The starting design is an 80-residue minibinder that lays two helices against a SAM-dependent methyltransferase from Actinomycetes.

Target sequence: MNRTIRTTEDVLALLDGFFRPAEPFWDRFYEDRSAERPFFAPKPDENLVSYLDRGLLPPAPGRVLDLGCGTGRNAIHLASLGFEVDAVDLSATALAWAEERAREAGPGARPRFHRASIFEVQLPCDAYDLVYDSGCLHHLPPHRRVGYLALLDRVLAPGGHFAVTAFAAGAMGSERPDEELYRLGSLEGGLAYSPAELRSLFREFEPLEIRPMAAHGPDSEAFGVPFLLTALFQRTASL

Starting design: EEEEEEEEQEKNQYRLEQLKEILEVVEELFDEVKEELKEIGGDDDRRQKRLKRLLRDLGWLIKLIKMIIFMIEEELEELE

Computed backbone of the complex, before any changes:
């Protein structure tokens, strides 16, 4: 593919213009640390813990990419287990909080944090044994699914795993037809996904588990709420 | 007199023009990928899979853009 035509990314960036910029919204969202909610605590997702405990994911060492890492709760957990973690978020405010949390967790729990769009960050090809997404995909407009799939294809190692957590259809998030969101100029707080929609979107990967996230209370060492859908996929080892 | 309505119509007309330009670009990209897929041969499964996925995704994007265009044109006609 030569340079005679503008790239796919150029088209996707122009379509982004139907929606409010993501960075200012997320920076403002993370400014309110005083709310101090139990689910902001540095607790890993229950499905991530489950995958590791059950051997669905290989143990450390390995390379992990955390897409839209927020304040770092999953990235820091994975780093503490011995994984080499790259953690990407658009919000400088979120990453400042994540850096503080990583320092408090100790030297073995320090991801490499990148303040960038996941579509612009420079990442090595075929490099990651796990790509993890907790709550990033469901805040992306539909046209960005094209770029998201291209990103996964580029960075996920052969035999690697991809895990995603998103609003569960029927429980939370917008269920509008994709084109209607452009008329509204809004994602209505995030898009809902069904198991069938995740299987269809990620059909190039083998689904290993798709289920609602289990609810976990404040006394639990893991985070879990029932309005999220969790899914684990694997790329084949053959190129 | 209806300045808000006139401003909205102008904004929608500008969006429509942008979308039609974007549609042309995506259609050209689609054709280029299709031609490249036709030219690669042999058993290079990974590059072939990537081009097939890209072709599918560009086709889906074309369909999405056309649906958005249709909705904007329908809104402009209703204001007339």

On helix 1, binder R15 and L19 rest against target F18, while I22 and V26 cover a hydrophobic patch formed by target V11 and L14. Binder L29 meets target I5 and R6. Helix 2 begins with arginines that form salt bridges to target D126, D153 and E204. Further along, binder W60 and L61 sit around target H143, and L64, M67, I68 and M71 follow the target helix that runs from D178 to R183.

The structures and the direction of every binding change are computational predictions, and none has been checked by experiment.

The first candidate carries E32R, reversing a charge on helix 1 where the glutamate only grazes target T4 and I5. It comes out level with the starting design in the prediction. The arginine just brushes target R6, suggesting that this position is too peripheral for its charge to matter much. The starting design remains the running best.

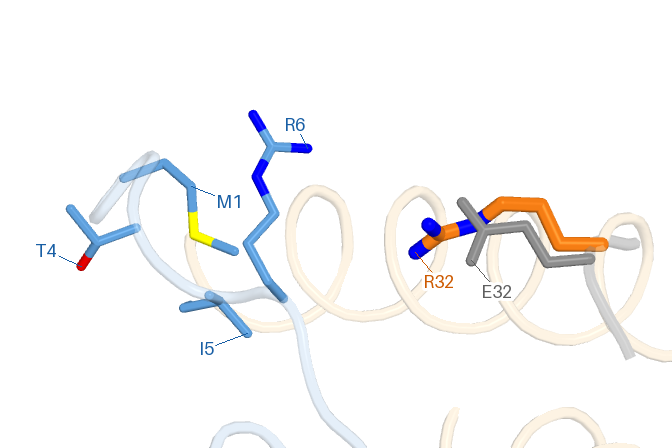
E32R beside target M1, T4, I5 and R6, with the old side chain gray, the new one orange and target residues blue. In every panel, a dashed line is a polar contact in that particular model; the text goes by what most predictions agree on, which may be fewer bonds.

M71L changes a helix 2 methionine that lies against target E179, E180 and R183. This candidate comes out ahead in the prediction and becomes the running best. Leucine keeps the contacts with E179 and E180 but lets go of R183, and binder L64 loses target H143. The contacts alone do not explain the gain, though leucine is less flexible than methionine and may pay less to settle against the glutamates' carbon chains.

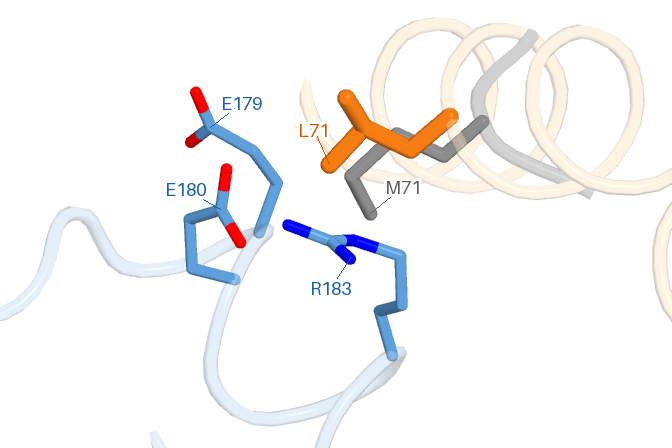
M71L with target E179, E180 and R183.

The next candidate combines L29R, R56L and E75A. In the running best, binder L29 leans on target T7, R56 pairs with target E204 near the like-charged R203, and E75 skims target R183. The prediction puts the trio behind, and it is dropped. R29 and L56 make only glancing contact with target T8 and R203, respectively, and A75 has no lasting partner. Lost packing at 29 or the lost salt bridge at 56 could be responsible, despite some new packing elsewhere.

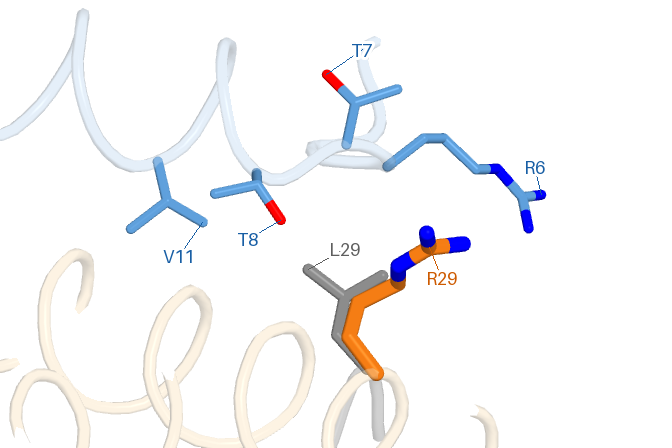
L29R among target R6, T7, T8 and V11.

L29D, on its own, puts an acid in place of the leucine beside target T7. It comes out behind in the prediction, so leucine stays. The aspartate forms a hydrogen bond to target T8, while other contacts shift and binder L61 loses target H143. A charged group must shed water to enter an interface, and the hydrogen bond probably does not repay both that cost and the lost hydrophobic contact.

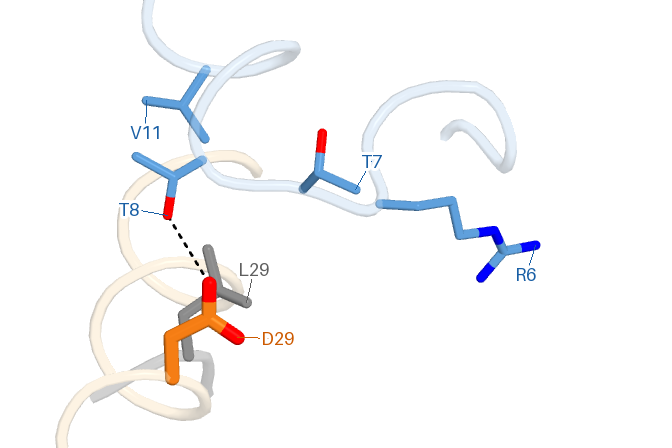
L29D near target R6, T7, T8 and V11.

R15F, R56Y and L64H place rings on both helices. Binder R15 lies along target F18, R56 pairs with target E204, and L64 fits against target D178, E179 and Y182. This candidate comes out far behind in the prediction and is discarded. It has no reliably modelled position on the target, so new contacts cannot be read. The more polar histidine may suit the leucine's site poorly, but either arginine replacement could also be to blame.

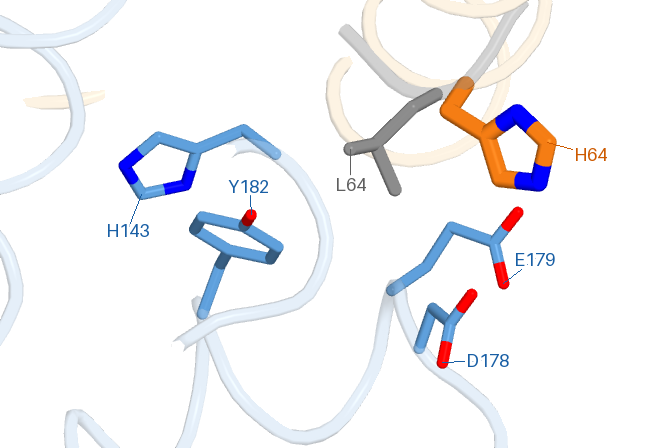
L64H with target H143, D178, E179 and Y182.

D31Q neutralizes a helix 1 aspartate that has no stable contact with the target. The predicted result is a tie, and the mutation is not kept. Glutamine finds no partner either, as expected of a position away from the interface. Elsewhere, binder R53 trades its salt bridge to target E204 for packing against A150.

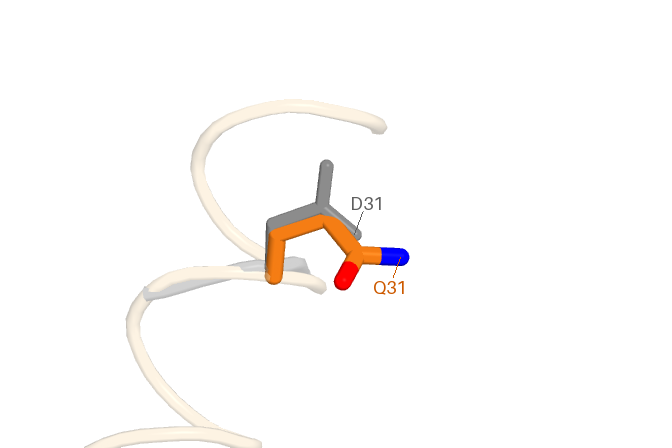
D31Q, with no target residue near enough to draw.

E28Q, R53L and W60F arrive together. Binder E28 touches target M1 and pairs with R3, R53 forms salt bridges to target D153 and E204, and W60 covers target P142, H143 and V146. The candidate comes out even with the running best in the prediction and is set aside. Q28 disengages, L53 keeps the arginine's neighbors without the charge pairing, and F60 holds P142 and V146. New packing by binder Q18, I22 and V25 may offset the missing salt bridges.

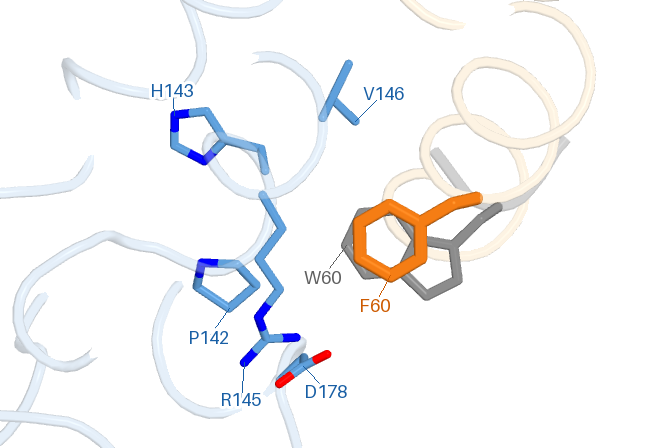
W60F with target P142, H143, R145, V146 and D178.

E36A shortens a helix 1 glutamate that does not engage the target. The prediction is essentially unchanged, and so the running best stands. Alanine is just as detached, and its general tendency to favor helices brings no evident benefit here.

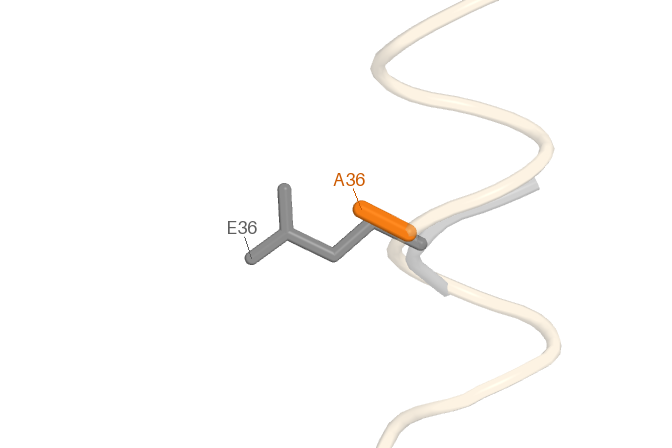
E36A, with no target residue within drawing distance.

M67G removes a helix 2 side chain that rests on target E179. This candidate lands neither ahead nor behind in the prediction, and methionine is retained. Glycine scarcely reaches E179, while binder L64 regains target H143. The methionine's contact therefore seems to contribute little, since even glycine, usually a poor residue for a helix, is tolerated.

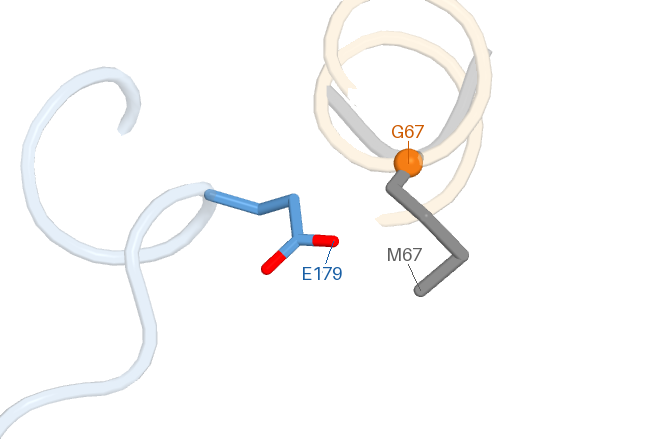
M67G next to target E179.

Another candidate joins I22A to R53L and W60F. Binder I22 sits against target L14 and L15, R53 pairs with target D153 and E204, and W60 spans target P142, H143 and V146. In the prediction this combination comes out ahead, and all three mutations join M71L in the running best.

A22 now nestles against target I5 and V11, and binder Q18, E21 and V25 pick up target L14, I5 and R6, respectively. L53 meets target L149 and D153, F60 keeps target P142 and V146, and binder R56 loses its salt bridge to E204. Because R53L and W60F give only a tie alongside E28Q, the difference plausibly lies in alanine letting helix 1 sit closer. Keeping E28 could also matter, however, so no single mutation can take the credit.

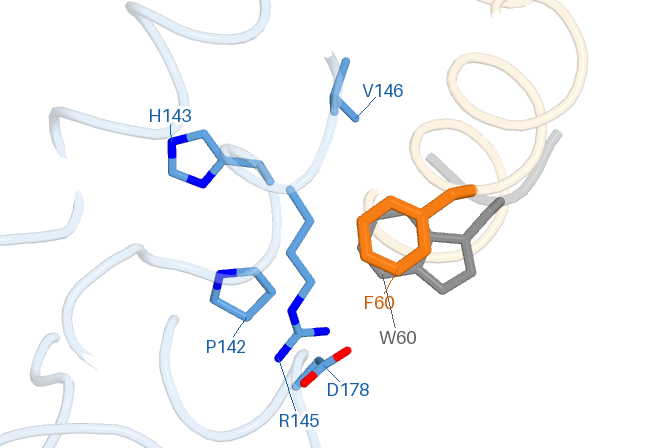
W60F amid target P142, H143, R145, V146 and D178.

Q18G, V26T and D57N follow as a set. Binder Q18 touches target L14, V26 covers target V11, and D57 rests on target V146 while hydrogen bonding to the backbone of G147. The candidate comes out level in the prediction and is not carried forward. G18 and T26 keep only faint contacts, and N57 moves its hydrogen bond to the V146 backbone. Binder L19 reaches target L14 and R56 recovers its salt bridge to target E204, perhaps balancing the losses.

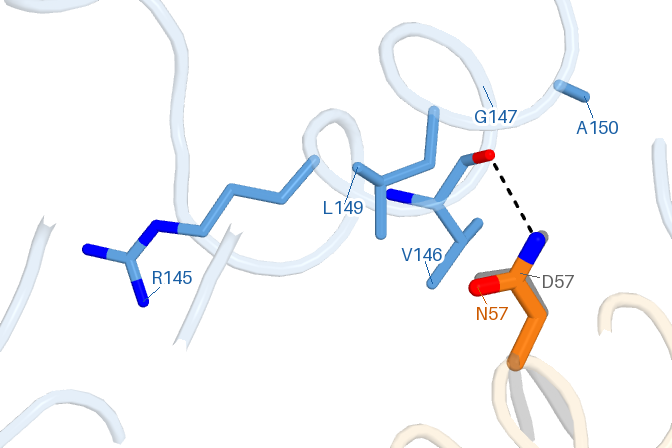
D57N with target R145, V146, G147, L149 and A150.

D57N is then tried alone, replacing the helix 2 acid beside target V146 and G147 with an amide. The prediction shows no real difference, so aspartate stays. Asparagine again lies against V146 and bonds to its backbone, suggesting that this target loop does not need a negatively charged partner.

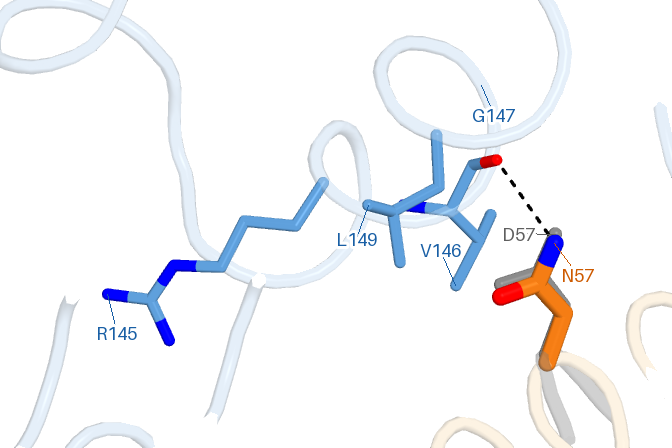
D57N beside target R145, V146, G147 and L149.

The next candidate carries D44P, K49A and D57S. Binder D44 lies in a loop clear of the target, K49 pairs with target D153 near the like-charged R235, and D57 meets target V146 and G147. It comes out even in the prediction, leaving the running best in place. Neither P44 nor A49 holds a target contact, and S57 touches V146 without the backbone hydrogen bond. The lost polar contacts may be dispensable, or offset by the returning salt bridge between binder R56 and target E204.

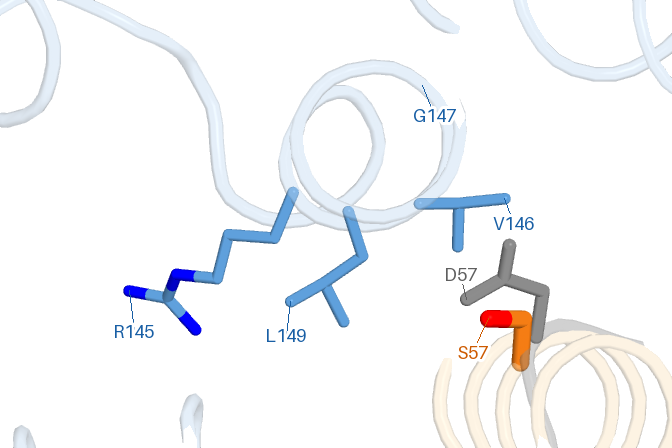
D57S near target R145, V146, G147 and L149.

A22F, R46E and E75Y alter three widely spaced sites. Binder A22 sits against target I5 and V11, R46 pairs with target D126 and D153, and E75 skims target R183. The prediction places this candidate far behind, and it is dropped. F22 contacts target I5 and L14, while E46 and Y75 find no steady partners. Binder E21, V25 and L53 lose their packing on target I5, R6 and L149, respectively. The ring may push helix 1 outward, and glutamate at 46 may be repelled by the two aspartates, but these effects cannot be separated.

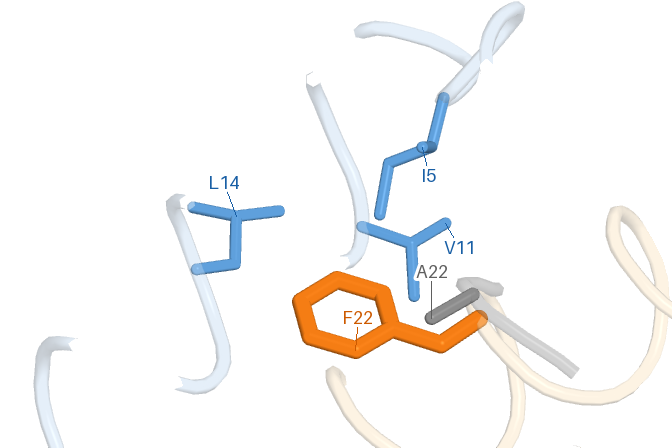
A22F with target I5, V11 and L14.

A22I, L64V and E75R make up another candidate. Binder A22 touches target I5 and V11, L64 lies among target H143, D178, E179 and Y182, and E75 grazes target R183. It comes out far behind in the prediction and is not kept. No dependable arrangement of the complex emerges, so contacts cannot explain the loss. Isoleucine at 22 is tolerated in earlier designs, which casts suspicion on the shorter, less helix-friendly valine at 64 or on a positive charge near target R183.

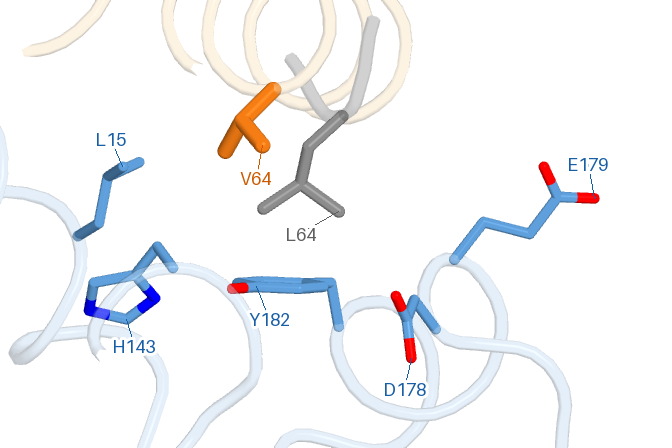
L64V among target L15, H143, D178, E179 and Y182.

The best design overall carries I22A, R53L, W60F and M71L. It comes out ahead of the starting design in the prediction, with a confidently modelled interface.

Final design: EEEEEEEEQEKNQYRLEQLKEALEVVEELFDEVKEELKEIGGDDDRRQKRLKLLLRDLGFLIKLIKMIIFLIEEELEELE

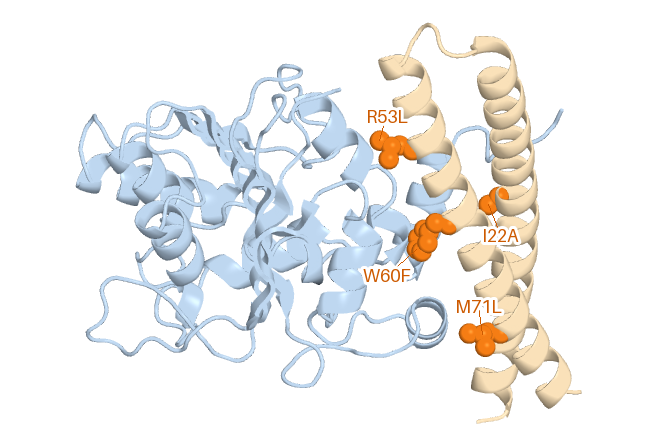
The whole final complex, with the target pale blue, the binder pale orange and the side chains that differ from the start as orange spheres.

Against this target, the predictions favor a helix 1 that covers target I5, V11, L14 and F18, using binder R15, Q18 and E21 together with the nonpolar L19, A22, V25 and V26. Small alanine at 22 is favored as part of a set with leucine at 53, against target L149, and phenylalanine at 60, against target P142 and V146. The rest of helix 2 presents hydrophobic L61, L64 and I68 to the surface around target H143 and Y182, and leucine does better than methionine at 71. Binder R46 supplies a positive partner for target D126 and D153.

The predictions argue against replacing binder L29 with a charged residue. They also suggest caution with histidine or valine at 64, a bulky ring at 22, an acid at 46, and changes at 15, 56 or 75, though each of these falls behind only in combination. Positions 31, 32, 36, 57 and 67 tolerate the mutations tried but offer no predicted gain.